Changes to a nanobody against SH3 domain-binding glutamic acid-rich-like protein

Target, SH3 domain-binding glutamic acid-rich-like protein from Percomorphaceae: MSVVVFYSSVSGSLEVKKRQERIMSVLSSKKIKYRAVDITQNPEDKDLMRKIANNPKALPPQIANESTYCGDYEAFENAIEVEQLEEFLKL

Starting nanobody binder, numbered sequentially along the chain: QLQLVESGGGLVQAGGSLRLSCTASGSSDFMGWFRQGPGKEREFVAVIFLGDGNTYYVDSVKGRFTISRDNAKNTLYLQMNSLKSEDTAVYYCAAMNWTENGIKYYWGKGTRVTVSS

Co-folded model of the target and the binder:
Amino acid sequence: MSVVVFYSSVSGSLEVKKRQERIMSVLSSKKIKYRAVDITQNPEDKDLMRKIANNPKALPPQIANESTYCGDYEAFENAIEVEQLEEFLKL
Amino acid sequence: QLQLVESGGGLVQAGGSLRLSCTASGSSDFMGWFRQGPGKEREFVAVIFLGDGNTYYVDSVKGRFTISRDNAKNTLYLQMNSLKSEDTAVYYCAAMNWTENGIKYYWGKGTRVTVSS
Repeated sequence: MSVVVFYSSVSGSLEVKKRQERIMSVLSSKKIKYRAVDITQNPEDKDLMRKIANNPKALPPQIANESTYCGDYEAFENAIEVEQLEEFLKL
Repeated sequence: QLQLVESGGGLVQAGGSLRLSCTASGSSDFMGWFRQGPGKEREFVAVIFLGDGNTYYVDSVKGRFTISRDNAKNTLYLQMNSLKSEDTAVYYCAAMNWTENGIKYYWGKGTRVTVSS
């Protein structure tokens, strides 16, 4: 089982870029292994992200544990705040 | 390299059924079906994750199409029921592996499905 972060290397806003960097920085600092999937590389990756998130309008960043949706940036930050990050990542 | 061979396409009347097959030369983390209709971009149809069996479908085929896998034969299936003219497309089998930097896709050559009214 592994954490997957869907992100965009071509972000449309500074806020999106900061959110993506925040997620990856936190995972790295806590030594949580993850895979980063850049949805700009293959259009199929964006479709997969949206289907896992069950939201046809979902935008990066989105976090999953392989096939199981974990949440978006807001849910990630909330999980940190309540000290339930590992539960949020389904680890 | 992982090789994929699709079969089962053909001409069918609306309301009919077809079963697509895809035999893979090896294993992958997940597999799926995509399709490209005339003048359209390739679109997601269904995916199955081989570790836990979770499946996802595009909304337009939900309840009509079923993706499944025979692990012993390394064969992926798509059972297509209640076919509509809008299902006319070339159907591509895909195998997908998680990589360090994303997803690696392996594609079949496609099998044509034509639904006549």

All structures and binding outcomes here are computed predictions, not laboratory measurements.

1. I need a binder at least as good as the baseline, here the starting design. Does changing it by p.Trp98Met + p.Ile103Lys + p.Tyr105Asn clear that bar? Result: No, it is predicted to fall far short, with no reliable placement. In the baseline, Trp98 lies against target Val4, Arg35, Val37 and Glu66, Ile103 against Val37, and Tyr105 against Asn42 and Glu44. Removing two rings and putting a charge beside valine plausibly undoes this packing.

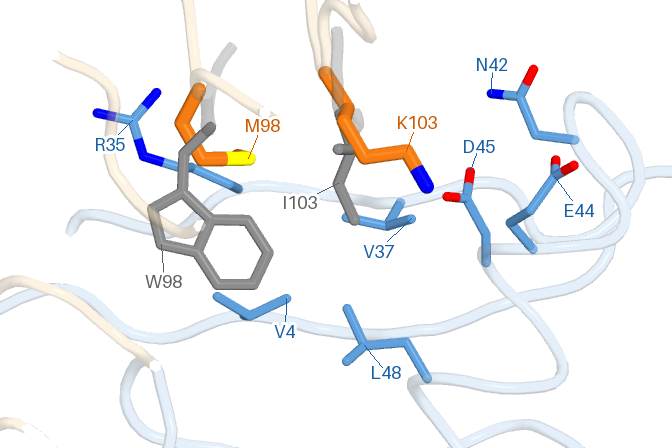
Changes p.Trp98Met + p.Ile103Lys overlaid on the baseline pose, with old side chains gray, new ones orange, and target residues, including Val4, Arg35 and Val37, blue. Only one of the repeated predictions is pictured each time, with dashes for its possible hydrogen bonds; only those that persist from model to model count as bonds in the text.

2. Does p.Asp52His + p.Thr99Gln weaken the interaction? Result: Yes, the predicted interaction weakens greatly. Baseline Asp52 hydrogen-bonds to target Ser67, and the Thr99 backbone to target Arg35. Bulkier histidine may fit poorly beside the serine, but the candidate's placement is too uncertain to tell.

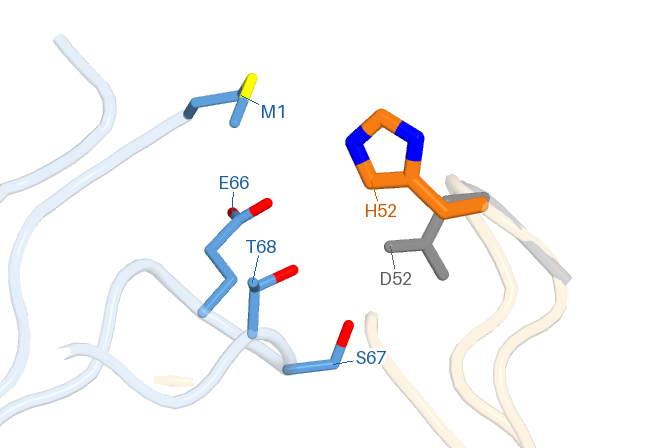
Change p.Asp52His beside target Glu66, Ser67 and Thr68.

3. What consequence does p.Asn54Ser + p.Tyr56Ser + p.Glu100Asp have for binding? Result: Predicted binding becomes much weaker, and no dependable complex emerges. Baseline Asn54 and Tyr56 both hydrogen-bond to target Ser67, and the tyrosine also covers target Lys51 and Ile52. Serine is probably too short to replace that ring.

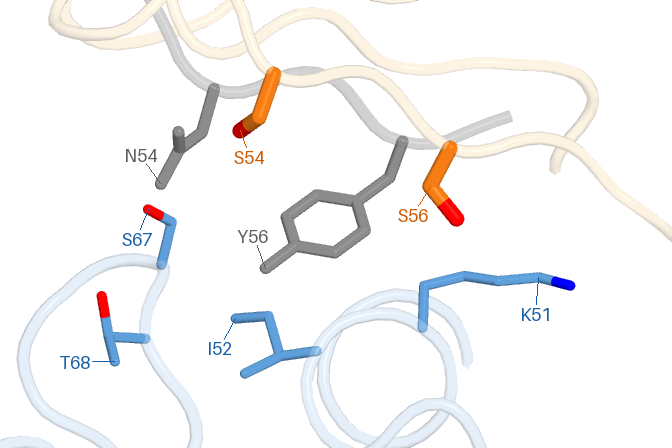
Changes p.Asn54Ser + p.Tyr56Ser near target Lys51, Ile52 and Ser67.

4. Does p.Trp98Phe + p.Thr99Val + p.Asn101Arg weaken or strengthen the association? Result: It weakens the modelled association sharply. Binder Phe98 keeps tryptophan's partners, but position 99 loses its backbone bond to target Arg35. Binder Tyr105 and Trp107 leave target Asn42 and Glu44 respectively, and binder Asp29 approaches like-charged target Glu66, suggesting a wider disturbance.

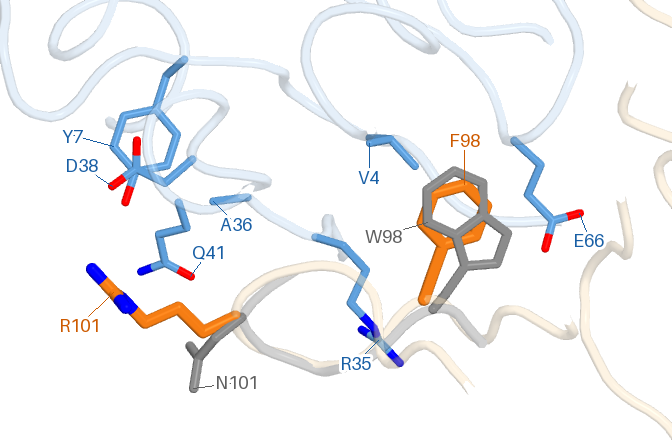
Changes p.Trp98Phe + p.Asn101Arg near target Val4, Tyr7, Arg35 and Ala36.

5. Does p.Gly51Asn + p.Asp52Asn favour or disfavour binding? Result: It disfavours predicted binding. Binder Asn51 gains a hydrogen bond to target Glu66, and Asn52 keeps the one to target Ser67. The cost may lie in the missing aspartate charge, or in binder Tyr105 parting from target Asn42.

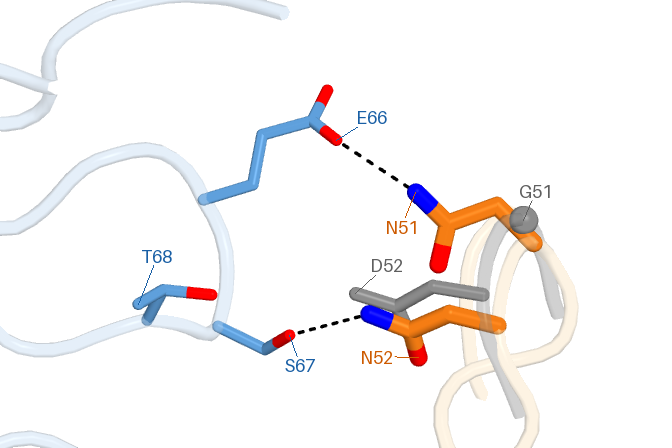
Changes p.Gly51Asn + p.Asp52Asn beside target Glu66 and Ser67.

6. Is p.Gly51Asn + p.Asp52Asn + p.Asn97Tyr at least as good as the baseline? Result: No, it is predicted to fall far below it. Adding Tyr97 to the previous pair leaves the binder without a credible placement. Baseline Asn97 has no lasting target contact, so the contacts do not explain the further drop.

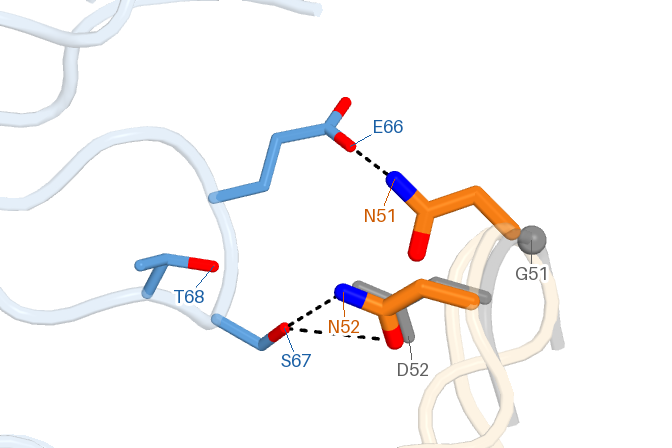
Changes p.Gly51Asn + p.Asp52Asn with target Glu66, Ser67 and Thr68.

7. Does p.Phe30Tyr + p.Glu100Arg + p.Ile103Leu weaken the interaction? Result: Yes, severely in the prediction, which leaves the complex unresolved. Baseline Phe30 and Ile103 rest on target Leu48 and Val37 respectively, while Glu100 grazes target Arg35. Altered hydrophobic fit or repulsion between arginines could be responsible.

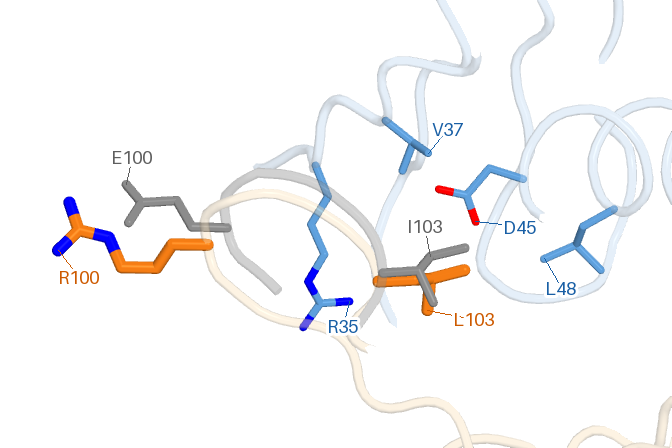
Changes p.Glu100Arg + p.Ile103Leu near target Arg35, Val37 and Leu48.

8. What does p.Asn54Glu + p.Trp98Val + p.Glu100Ser do to binding? Result: Computed binding becomes far weaker, with no trustworthy pose. Valine probably cannot span the surface that binder Trp98 covers, and glutamate may disturb the bond from binder position 54 to target Ser67.

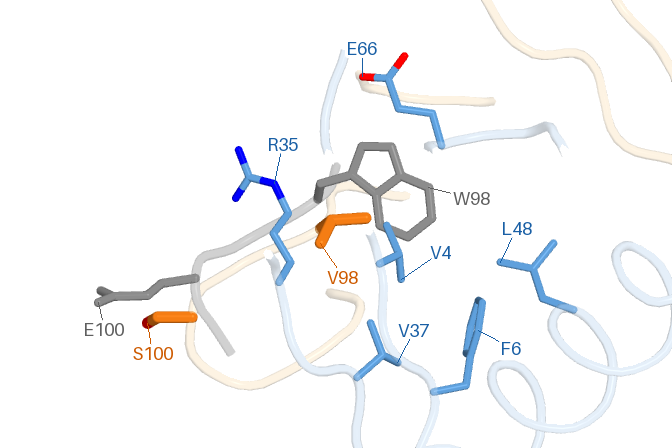
Changes p.Trp98Val + p.Glu100Ser on the baseline pose, near target Val4, Arg35 and Val37.

9. Does p.Asp52Asn + p.Thr55Lys + p.Met96Asn weaken or strengthen the association? Result: It is predicted to weaken it greatly, leaving the arrangement uncertain. Of these binder positions, only 52 steadily contacts the target in the baseline, at Ser67. The other changes might act through the binder's own shape.

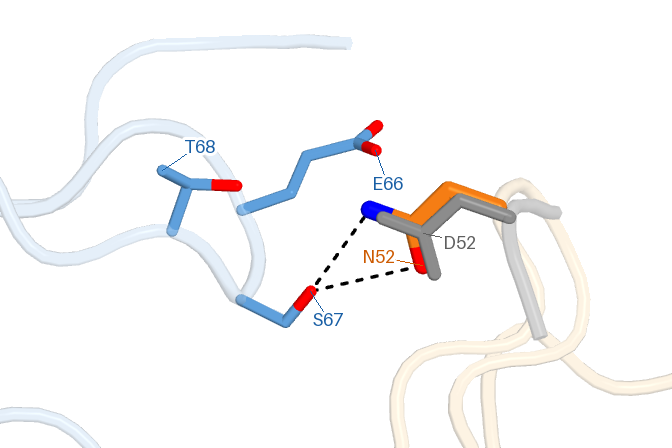
Change p.Asp52Asn beside target Glu66, Ser67 and Thr68.

10. Does p.Gly51Asn + p.Asn97Tyr favour or disfavour binding? Result: Neither; predicted binding is about the same, and the baseline stays. Binder Asn51 adds a hydrogen bond to target Glu66 without evident benefit, and Tyr97 finds no stable partner. Candidate 6 differs only by p.Asp52Asn, so that change is costly in this background.

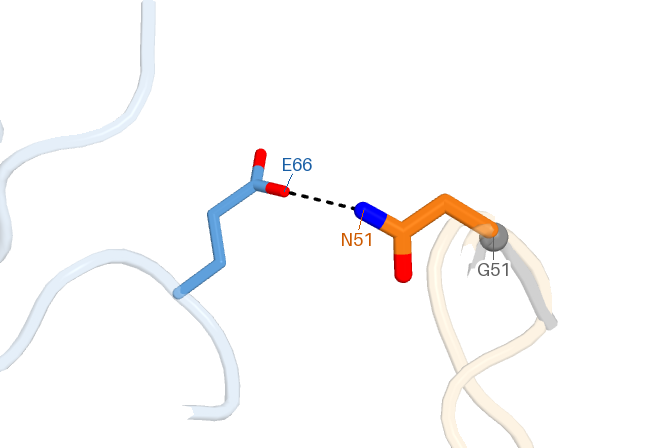
Change p.Gly51Asn beside target Glu66.

11. Does p.Asp52Glu + p.Tyr105Phe clear the bar set by the baseline? Result: No, it is predicted to miss widely, with no convincing placement. Phenylalanine lacks the hydroxyl with which binder Tyr105 can bond to target Asp45. Glutamate keeps the charge at 52 but may be too long for target Ser67.

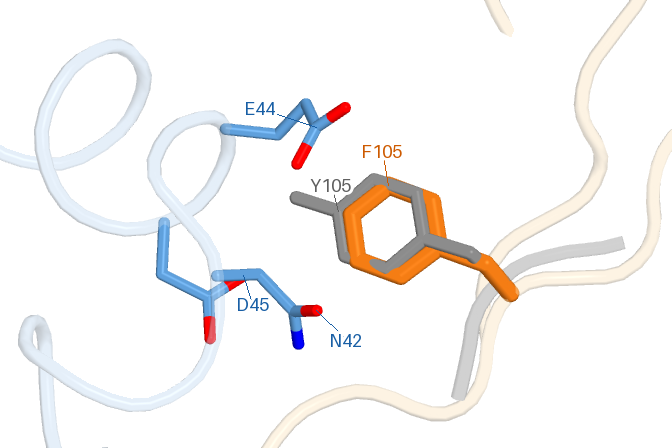
Change p.Tyr105Phe near target Asn42, Glu44 and Asp45.

12. Does p.Asp52Asn + p.Thr55Ile weaken the interaction? Result: Yes, the modelled interaction weakens. Binder Asn52 still bonds to target Ser67, and position 55 has no steady contact before or after. The contacts leave the loss unexplained, though a neutral amide may accept that bond less strongly than a carboxylate.

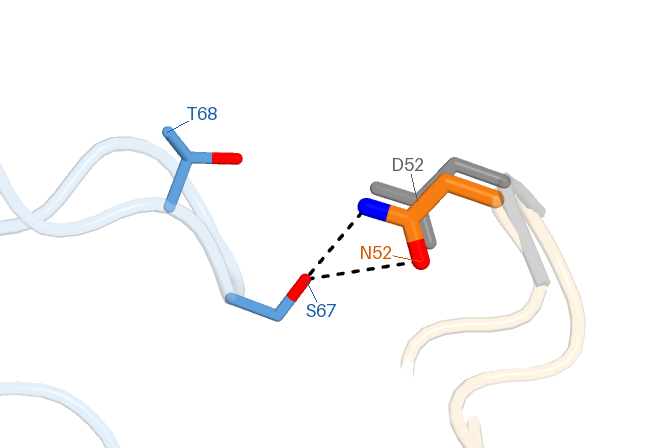
Change p.Asp52Asn beside target Ser67 and Thr68.

13. What consequence does p.Phe49Ile + p.Glu100Arg + p.Gly102Met have? Result: Binding is expected to become much weaker, and no clear pose emerges. Baseline Phe49 sits against target Leu48 and Ser67, while Gly102 skims target Ala36 and Val37. Losing the ring, crowding the loop or placing arginine near target Arg35 could each hurt.

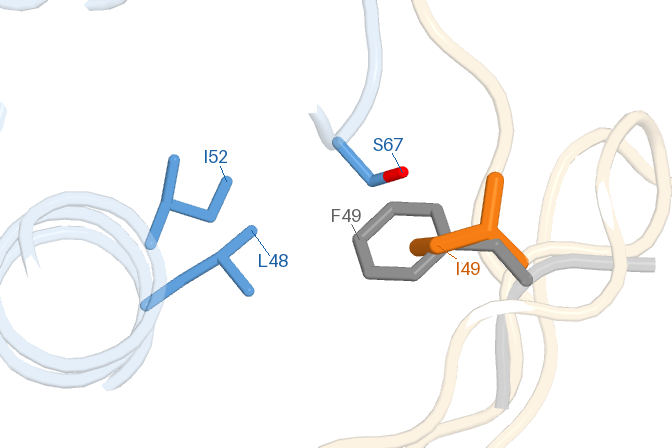
Change p.Phe49Ile near target Leu48, Ile52 and Ser67.

14. Does p.Thr99Gln + p.Asn101Leu + p.Tyr105Lys weaken or strengthen the association? Result: It strengthens the predicted association and becomes the baseline. Where binder Tyr105 hydrogen-bonds to target Asp45, Lys105 forms salt bridges with both Glu44 and Asp45, a plausible match for this acidic helix. Binder Glu100 also gains a backbone-to-backbone bond with target Ala36. Together these appear to outweigh losing position 99's bond to target Arg35 and binder Trp107's packing against Glu44.

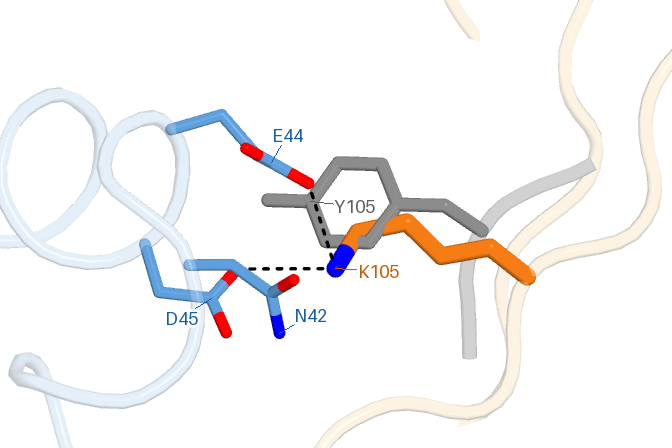
Change p.Tyr105Lys near target Asn42, Glu44 and Asp45.

15. Does p.Gln99Thr + p.Lys105Tyr favour or disfavour binding? Result: It disfavours computed binding. The salt bridges give way to a hydrogen bond with target Asp45, and binder Glu100 and Gly102 lose their backbone bonds to target Ala36. Leu101 alone therefore does not reproduce the gain, and Gln99 and Lys105 stay.

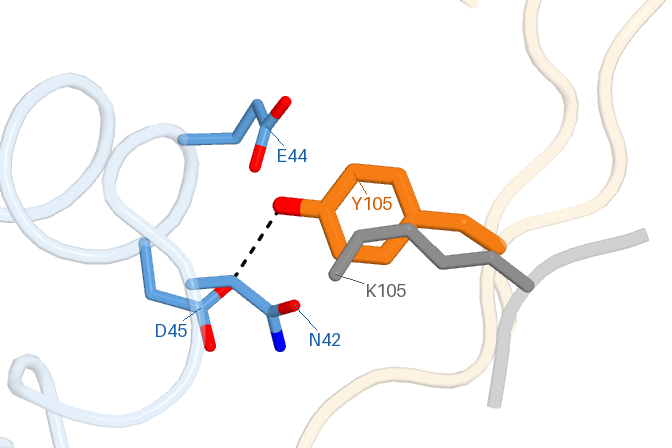
Change p.Lys105Tyr near target Asn42, Glu44 and Asp45.

16. Is p.Asn54Thr + p.Leu101Trp at least as good as the baseline? Result: Yes, it is predicted to surpass it, and both changes carry forward. Binder Leu101 only brushes target Ala36, whereas Trp101 lies against both Tyr7 and Ala36. Binder position 54 trades its hydrogen bond to target Ser67 for packing. The broad ring on the target's strands probably helps, though neither change is tested alone.

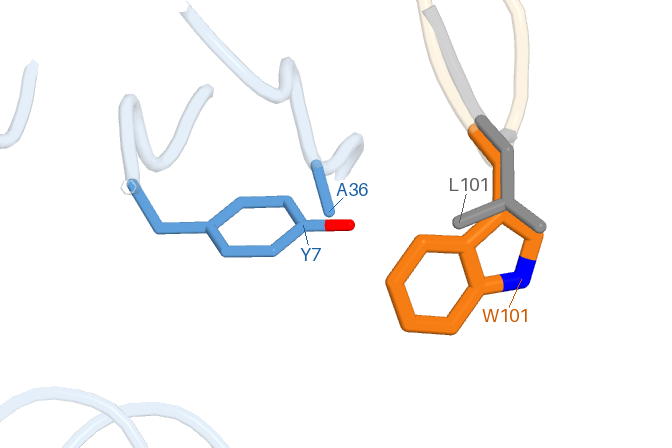
Change p.Leu101Trp beside target Tyr7 and Ala36.

17. Does p.Trp98Ser + p.Gln99Trp + p.Trp101Leu weaken the interaction? Result: Yes, the predicted interaction weakens drastically, with no settled pose. The binder gives up both tryptophans lying on the target's strands, including Trp98's contacts with target Val4, Phe6 and Val37. A tryptophan at 99 apparently cannot compensate.

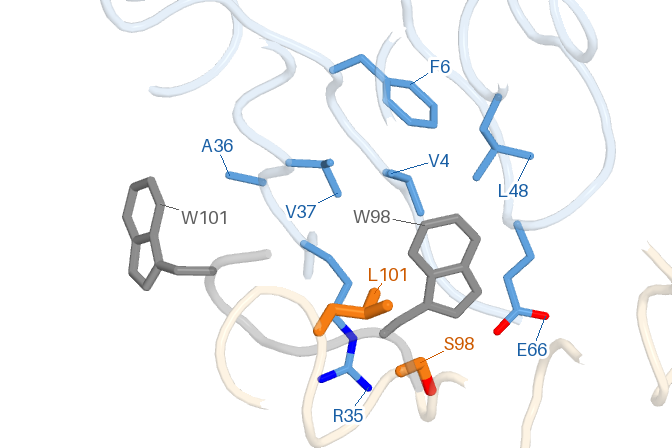
Changes p.Trp98Ser + p.Trp101Leu on the baseline pose, near target Val4, Phe6, Ala36 and Val37.

18. What does p.Asp52Asn + p.Trp101Asn + p.Lys104Pro do to binding? Result: Modelled binding becomes far weaker, and the placement is doubtful. The binder loses its carboxylate beside target Ser67 and its ring against target Tyr7. Binder Lys104 has no steady target contact, but proline could distort its loop.

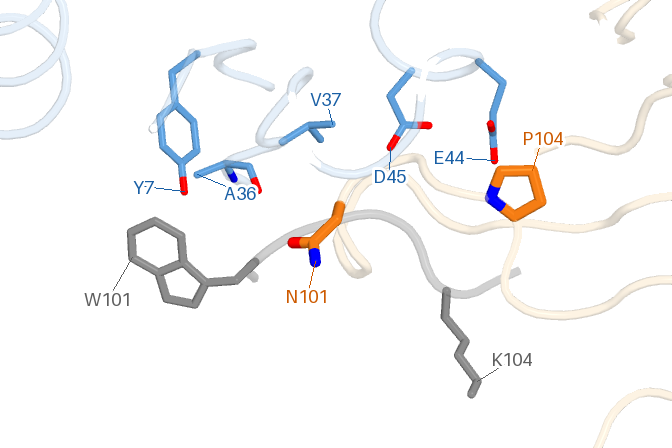
Changes p.Trp101Asn + p.Lys104Pro on the baseline pose, near target Tyr7, Ala36 and Glu44.

19. Does p.Thr54Asn + p.Gln99Thr + p.Trp101Asn weaken or strengthen the association? Result: It weakens the predicted association greatly. Binder Asn54 regains its hydrogen bond to target Ser67, but Asn101 loses target Tyr7 and scarcely reaches Ala36. This supports a role for Trp101 and shows that Lys105, the only change left from the start, cannot match the baseline alone.

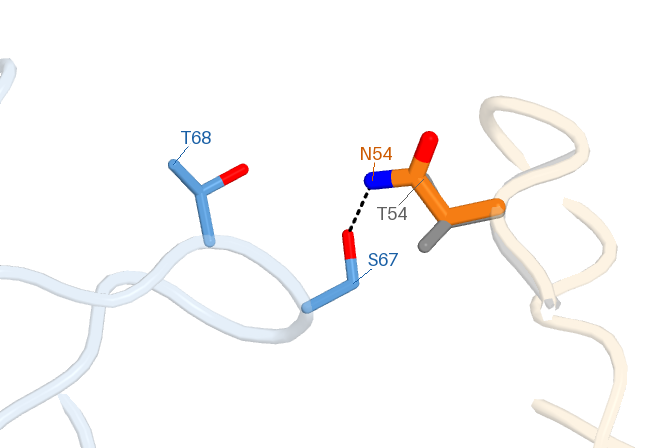
Change p.Thr54Asn beside target Ser67 and Thr68.

The best design is candidate 16, predicted to bind far better than the start, with a confidently modelled interface. It carries p.Asn54Thr + p.Thr99Gln + p.Asn101Trp + p.Tyr105Lys.

Final sequence: QLQLVESGGGLVQAGGSLRLSCTASGSSDFMGWFRQGPGKEREFVAVIFLGDGTTYYVDSVKGRFTISRDNAKNTLYLQMNSLKSEDTAVYYCAAMNWQEWGIKKYWGKGTRVTVSS

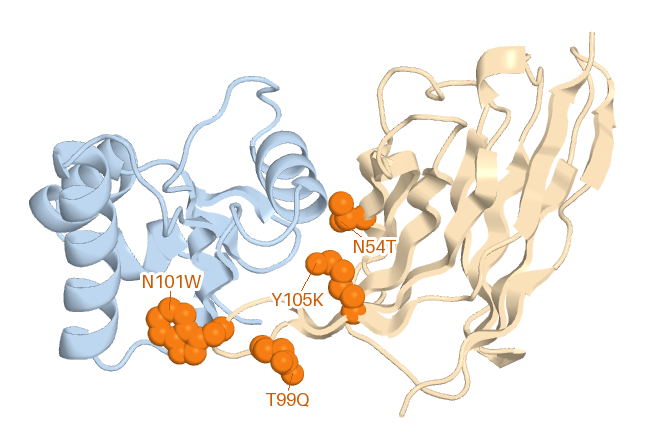
The final complex, with the target pale blue, the binder pale orange, and side chains that differ from the start as orange spheres.

What does this target want from a binder? The predictions favour large aromatics on its strands: binder Trp98 over target Val4, Phe6, Arg35 and Val37, and Trp101 over Tyr7 and Ala36. In the same binder loop, Glu100 and Gly102 pair with the backbone of target Ala36, and Ile103 meets target Val37. On the helix, they favour complementary charges, with binder Lys105 at target Glu44 and Asp45, alongside the unvaried salt bridge from binder Asp59 to target Lys51. Binder rings Phe30, Phe49 and Tyr56 cover target Leu48, Lys51 and Ile52, while a short carboxylate at binder position 52 suits target Ser67.

Because changes come in groups, individual roles remain mostly inferred. Still, the predictions argue against shrinking either tryptophan, against replacing Asp52 even with asparagine or glutamate, and against assuming that an extra hydrogen bond means tighter binding.